Target, a DUF4377 domain-containing protein from Bacteroidota: MKPFIFILLLSLTAKSCDETKHIYVADHLVDCKGVAPQKCMLIKGKIVDEWTTFYDQIEGFEYEEGYEYLLNVKIKTIKNPPADGSNLKYTLVEVFEKKKTDKQITLNNKWKVISMQGIDDLQIRPTIQFDADEKKISGFAGCNNYFGSYDPESIQLDFSKMGMTRKMCPDMTVESAFKNHLRNVSYYKIENKVLSFYSANDETLITCELE

Starting nanobody (VHH): QVQLQESGGGLVQAGGSLRLSCAASGGQQDPKYMAWFRQAPGKAREFAAGIYARHNITDYEDSVKGRFTISRDNAKNTMYLQMNSLKPEDTAVYYCAANRDLGLFGLFAHNPAFYWGKGTQVTVSS

Here is the predicted structure of the unmutated complex.
Amino acid sequence: MKPFIFILLLSLTAKSCDETKHIYVADHLVDCKGVAPQKCMLIKGKIVDEWTTFYDQIEGFEYEEGYEYLLNVKIKTIKNPPADGSNLKYTLVEVFEKKKTDKQITLNNKWKVISMQGIDDLQIRPTIQFDADEKKISGFAGCNNYFGSYDPESIQLDFSKMGMTRKMCPDMTVESAFKNHLRNVSYYKIENKVLSFYSANDETLITCELE
Amino acid sequence: QVQLQESGGGLVQAGGSLRLSCAASGGQQDPKYMAWFRQAPGKAREFAAGIYARHNITDYEDSVKGRFTISRDNAKNTMYLQMNSLKPEDTAVYYCAANRDLGLFGLFAHNPAFYWGKGTQVTVSS
């Protein structure tokens, strides 16, 4: 029997100035404006936080769209930062998690209405465009154009505050139905490139196809 | 559907300690993220602490950091909140929350990202 000498190197108590933090990274990039238009990652520090646009780079990290990440990163303060630049440098220490998400068609697309409750033969087709970056909904209602706001991070929808142009058309039936249904939308589902809007009572109000 | 059962609430004097427990059952998969939220009278429900069980990644609201410690026993599928140095402002109903399995981080700040427990009352007297 031989004792193993375990040397505890307590004399190496040099304090590390580098702080590591975990960050969560979303599975998609967003349009953003730094010096010029660019693509940015979405990050957050706590899983319950809202996503925040990340304008910098993480040295050593190769982002792939379609994956969610949990990263351990080292953050250092740059001694002489550029006058208009960040004073922080981010370096990848470890990828804790990398999980592929199913790439799903989202609201953030252009849609054409194919049916509405109470309209038997939809001759004039309204359109719906969502812009997640601007948090806006807009389109053609059948006669007039419309615009409003939405929350891209919510599956609950509220379109009660919309603006509309004010021209008159010979047949206002489609626009009136579209406007009324849109104001009653509570939630949505997307399946097989078909977007369906539902009332709070689970009635199908509007059905759309990806344009 | 995941079911969550809290226990360990009660009345304690300021400076005291309590340990909350939350047992998760009934889901097809164990939740990857669990959290404690709290709701003081007349206020919105607010995040207190959370744990991502793989790698023991923990998050704390600033007012509880250093006083509260979240942990999880994955074998028992039970989350714990050790609350030390309690203050009267910690008085609230404490809710256990578990993620719905919507991808790795498919938690939304809003419903329906969480399953919720019924809550347990914590009262801290001055």

The site combined target strands carrying H22, E68–L70 and F96–K99 with loops carrying K46–V48 and I155, so hydrophobic patches lay among charged side chains. The binder met it with all three CDRs and some framework. Numbering is sequential along each chain, with no antibody scheme. All structures were modeled, and every verdict on binding was predicted from them rather than measured.

## Variant 1: D59→Y

Binder D59, in CDR2, hydrogen-bonded to target H22 and lay against target K46. D59→Y was likely a large setback relative to the incumbent (the best design so far, here the starting one). No reliable pose emerged, but a bulky, neutral ring plausibly made a poor substitute for a carboxylate beside histidine and lysine.

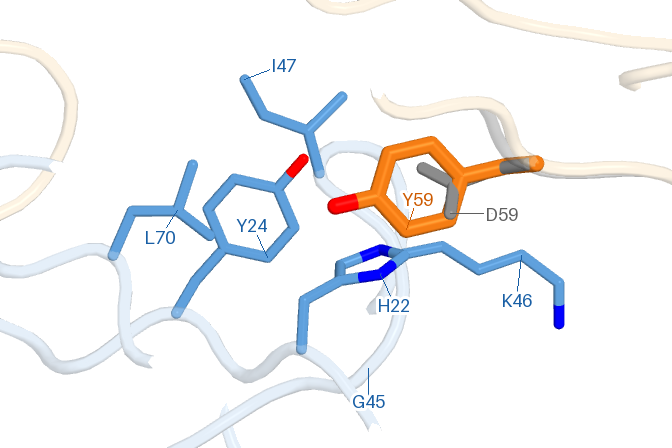
D59→Y laid onto the earlier pose, with the old side chain gray, the new one orange and target residues, including H22, Y24 and K46, blue. In every panel, a dashed line is a polar contact in that particular model; the description keeps to bonds found in a majority of the models.

## Variant 2: G103→N/L107→I

In CDR3, G103 grazed target E68 and K99, while L107 rested on target I47. Introducing G103→N/L107→I gave a predicted decline in binding. The complex could not be modeled confidently. Losing glycine's flexibility or adding a β-branched side chain may have disturbed the loop.

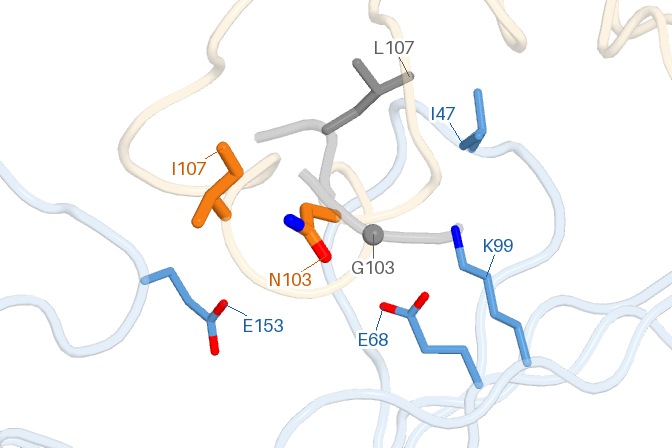
G103→N/L107→I on the earlier pose, with target I47, E68 and K99.

## Variant 3: D59→G

This replacement removed the CDR2 side chain that met target H22 and K46. Following D59→G, the binder was expected to hold the target far less tightly, and its placement was uncertain. With both a large residue and a tiny one faring badly, loss of the aspartate itself was the simplest explanation.

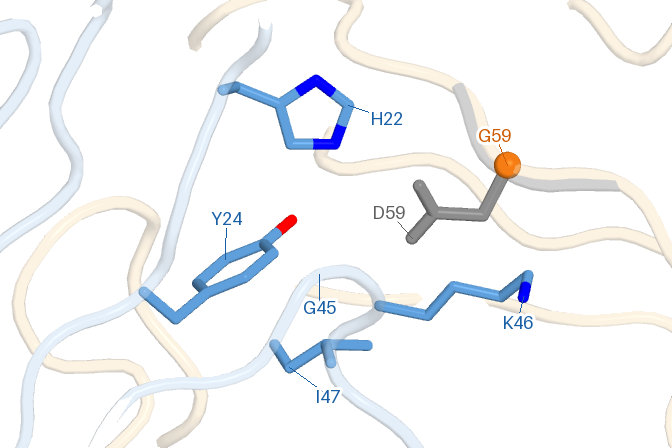
D59→G on the earlier pose, with target H22, Y24 and K46.

## Variant 4: R54→N/D59→S/F105→V/F114→G

In CDR2, R54 formed a salt bridge with target E97, and D59 met target H22 and K46. In CDR3, F105 lay on target E68 and Y69, and F114 on target V48. With all four replaced, predicted affinity sank far below the incumbent's. There was no trustworthy pose. Losing D59 could have been enough, though shrinking two aromatics may have added to the cost.

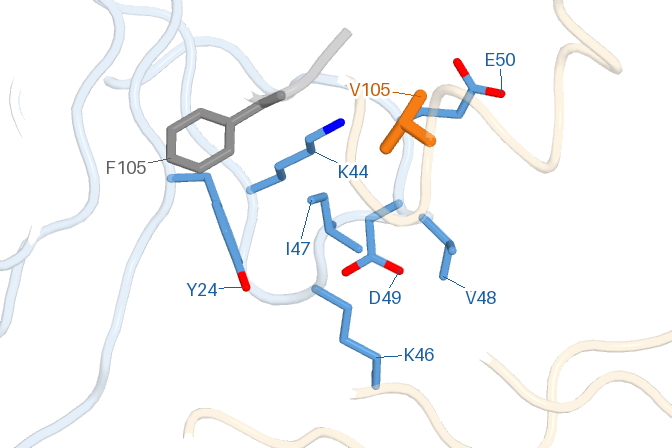
F105→V on the earlier pose, with target Y24, K44 and K46–E50.

## Variant 5: F108→G

Binder F108, in CDR3, only brushed target E153. F108→G was likely a wash. Glycine made no lasting contact, and the pose shifted, bringing binder I57 against target L70. The ring apparently contributed little at this stage, and the starting design remained the incumbent.

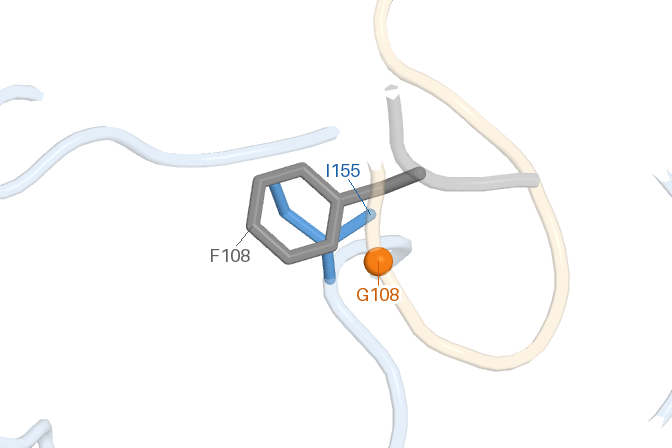
F108→G near target I155, with the old binder laid onto the new pose.

## Variant 6: H55→I/I57→T/L107→Y/A109→K

In CDR2, H55 leaned on target F96 and hydrogen-bonded to its backbone, while I57 touched target H22 and F96. In CDR3, L107 met target I47 and A109 had no regular partner. Introducing the four replacements brought a decline in computed binding. No dependable pose was available to explain it, and no single replacement could be blamed.

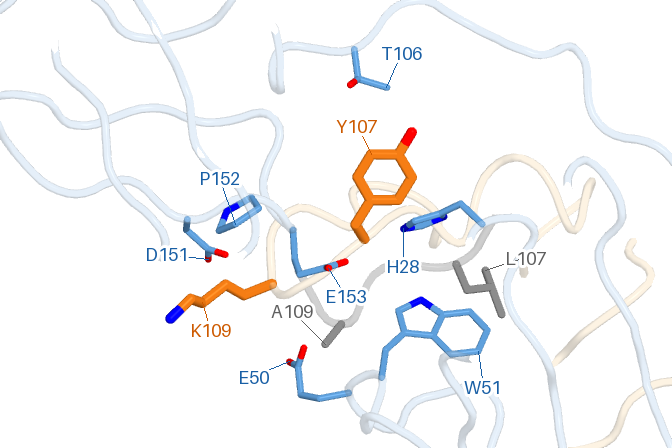
L107→Y/A109→K on the earlier pose, with target E50, W51 and D151–E153.

## Variant 7: K32→R/Y52→H/L102→F/L104→R

K32 in CDR1 sat near the similarly charged target K99, and Y52 in CDR2 lay on target L70 and E97. In CDR3, L102 had no consistent contact and L104 skimmed target E68. Following these replacements, the binder was predicted to bind more tightly, and it became the incumbent.

In a shifted pose, binder R32 formed a salt bridge with target E97, though still near K99. Binder H52 hydrogen-bonded to target Y24 and packed against it and L70, while binder F102 reached target I155. Binder R104 paired with target E153, hydrogen-bonded to the target's P152 backbone and touched its T106. Binder D59 also gained a hydrogen bond to target Y24. Better polar pairing plausibly helped, but the credit belonged to the set.

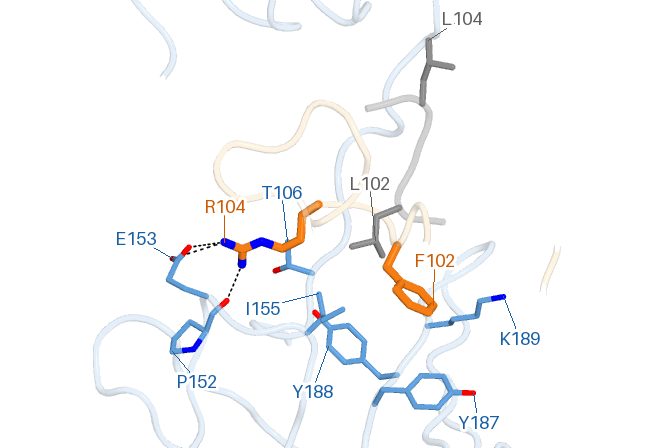
L102→F/L104→R with target T106, P152, E153 and I155, the old binder laid onto the new pose.

## Variant 8: D101→Y

In the new incumbent, CDR3 residue D101 formed a salt bridge with target K99. The D101→Y variant's modeled affinity fell far below the incumbent's. No convincing pose was found, but tyrosine could not have supplied the lost negative charge, which probably mattered.

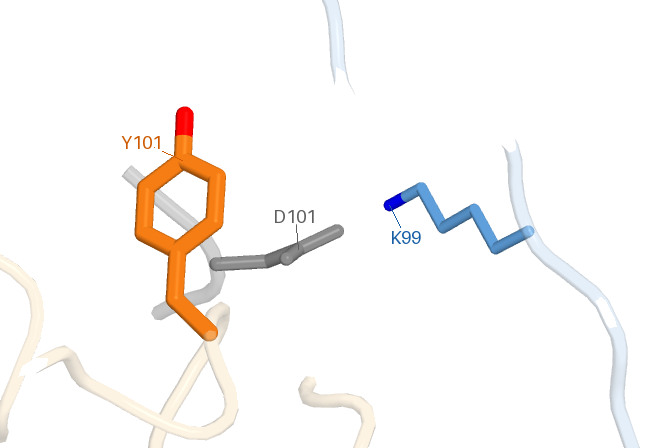
D101→Y on the earlier pose, with target K99.

## Variant 9: D59→A/F105→M

Binder D59 now hydrogen-bonded to target H22 and Y24 and still touched K46, while F105 in CDR3 lay against target E153–I155 and Y188. D59→A/F105→M was likely a major setback. The binder could not be placed reliably. The result matched the other losses of D59, leaving methionine's own effect unknown.

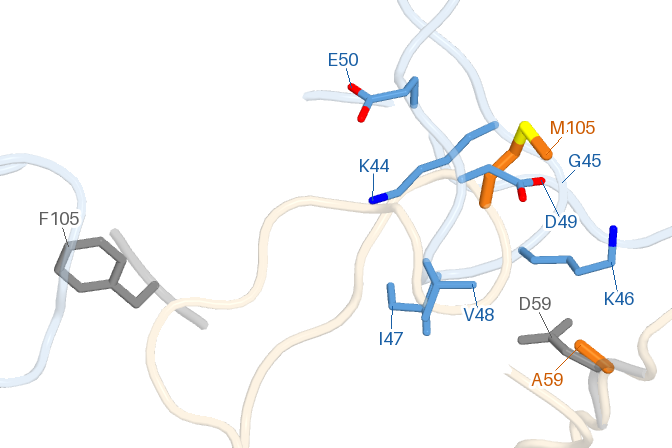
D59→A/F105→M on the earlier pose, with target K44–E50.

## Variant 10: R100→K/L107→F

In CDR3, R100 had no stable partner and L107 rested on target I47. Introducing R100→K/L107→F produced no real shift in predicted binding, so neither was kept. Neither new side chain held a target contact. As the pose moved, binder H55 regained packing with target F96, but binder H52 left target L70 and binder D59 lost its bond to target Y24. These changes may have roughly canceled.

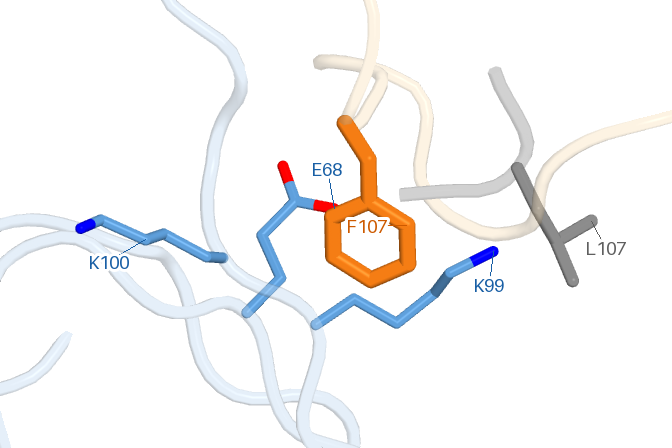
L107→F with target E68, K99 and K100, the old binder laid onto the new pose.

## Variant 11: R54→L/R100→K/R104→Y/F114→D

R54 in CDR2 now only grazed target E97. In CDR3, R100 was unengaged, R104 held target T106, P152 and E153, and F114 covered target V48. Following the four replacements, the binder was expected to bind much less tightly.

It adopted a different pose. Binder L54 still grazed target E97 and the backbone of binder K100 hydrogen-bonded to target K99, but binder Y104 and D114 found no lasting partners. Giving up both a salt bridge and a hydrophobic contact was a plausible cause.

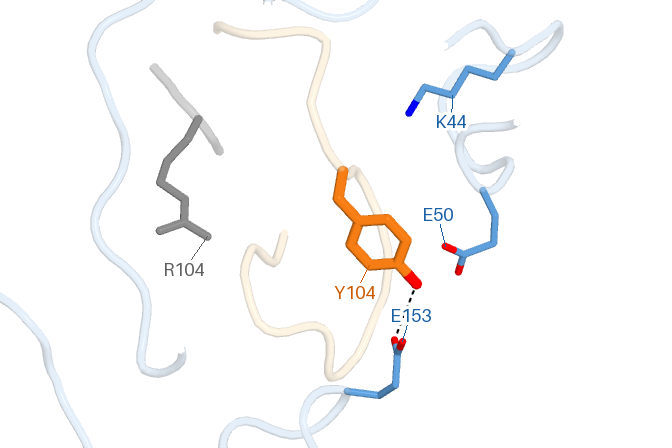
R104→Y with target K44, E50 and E153, the old binder laid onto the new pose.

## Variant 12: I57→M

Binder I57, in CDR2, nestled against target H22, L70 and F96. The I57→M variant's predicted affinity dropped below the incumbent's. Methionine kept target H22 and F96 but lost L70, suggesting that branched isoleucine filled this patch better than a flexible, unbranched chain.

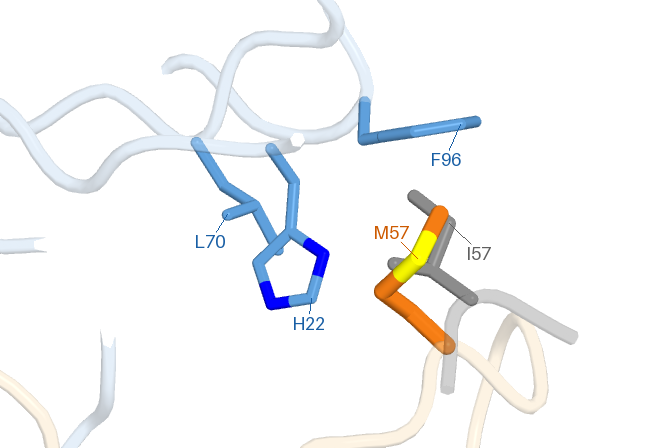
I57→M with target H22, L70 and F96.

## Variant 13: R100→E/A109→G

In CDR3, R100 still lacked a partner, and A109 lightly touched target K44 and W51. R100→E/A109→G was likely an improvement, and both replacements were carried forward.

Binder E100 just reached target K189, while G109 made no persistent contact. The pose shifted: framework R45 formed a salt bridge with target D151, and binder H55 and A113 settled on target F96 and E153, respectively. Binder R32 left target K99, though the bond from binder D59 to target Y24 was also lost. Reversing the charge near a lysine may have helped, as may a more flexible loop, but the two were not tested separately.

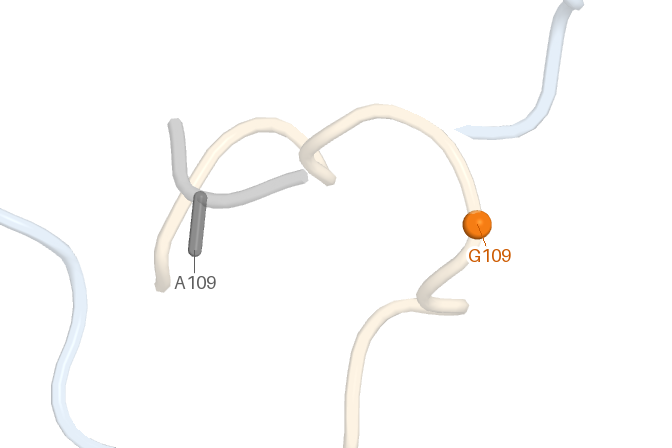
A109→G with the old binder laid onto the new pose and no target residue close enough to draw.

## Variant 14: D101→R

Binder D101, in CDR3, remained paired with target K99. Introducing D101→R led to a decline in modeled binding. The arginine put a positive charge beside that lysine, and binder R32 drew close to it again. Together with the tyrosine result, this pointed to a preference for an acid here.

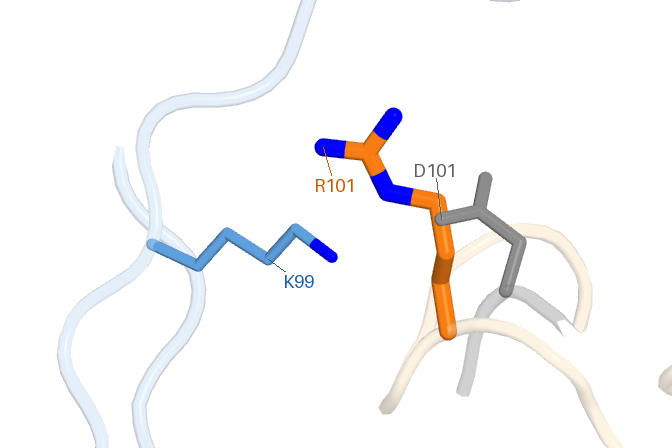
D101→R with target K99.

## Variant 15: H55→S

Binder H55, in CDR2, lay against target F96. Following H55→S, the binder was predicted to bind more tightly, and the replacement was kept. Serine still touched target F96, and binder D59 regained its hydrogen bond to target Y24 and packed against the ring, although some packing elsewhere was lost. The smaller side chain may have let CDR2 seat better.

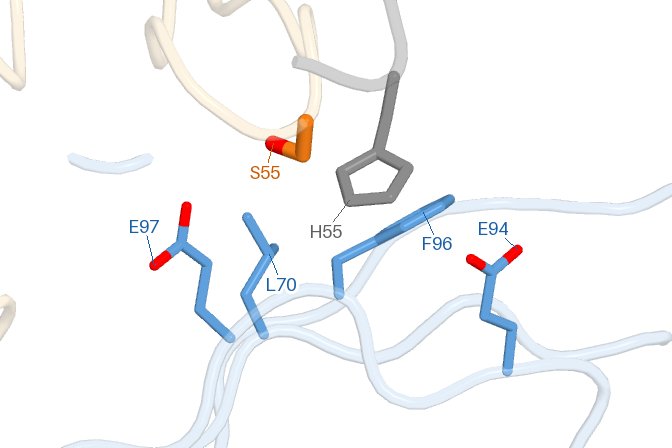
H55→S with target L70, E94, F96 and E97.

## The resulting design

The best design overall was variant 15: QVQLQESGGGLVQAGGSLRLSCAASGGQQDPRYMAWFRQAPGKAREFAAGIHARSNITDYEDSVKGRFTISRDNAKNTMYLQMNSLKPEDTAVYYCAANEDFGRFGLFGHNPAFYWGKGTQVTVSS

It carried K32→R/Y52→H/H55→S/R100→E/L102→F/L104→R/A109→G and was predicted to bind far better than the start, with a confidently modeled interface.

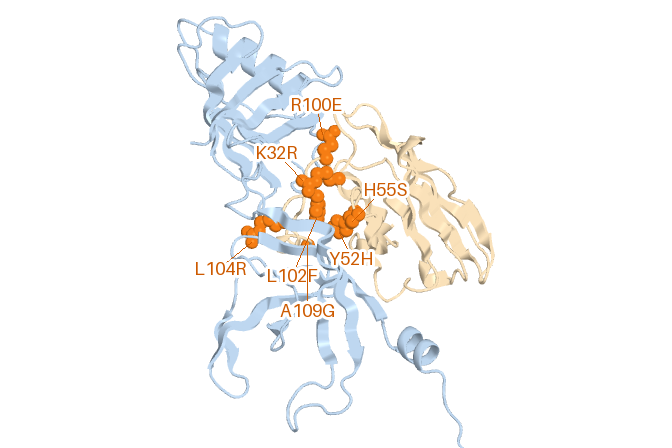
The final complex, with the target pale blue, the binder pale orange and the side chains that differ from the start as orange spheres.

The predictions most clearly favored an aspartate at binder position 59, hydrogen-bonded to target H22 and Y24 beside K46. Around it, they preferred branched, hydrophobic I57 against target H22, L70 and F96, and a small serine at binder position 55. Binder H52 also bonded to target Y24, though it was only tested in a group.

In CDR3, they favored complementary charge: D101, which paired with target K99 in earlier models, and, with less direct evidence, E100 opposite target K189 and R104, which ended up between target D27 and E68. Binder aromatics supplied packing, with F102 and F108 on target I47 and F105 across target Y24 and E68–L70. CDR3 changed partners between models, so these pairings were less certain than those of CDR2.

The changes to avoid, on these predictions, were replacing binder D59 or D101, trading I57 for methionine, and stripping several charged and aromatic contacts at once.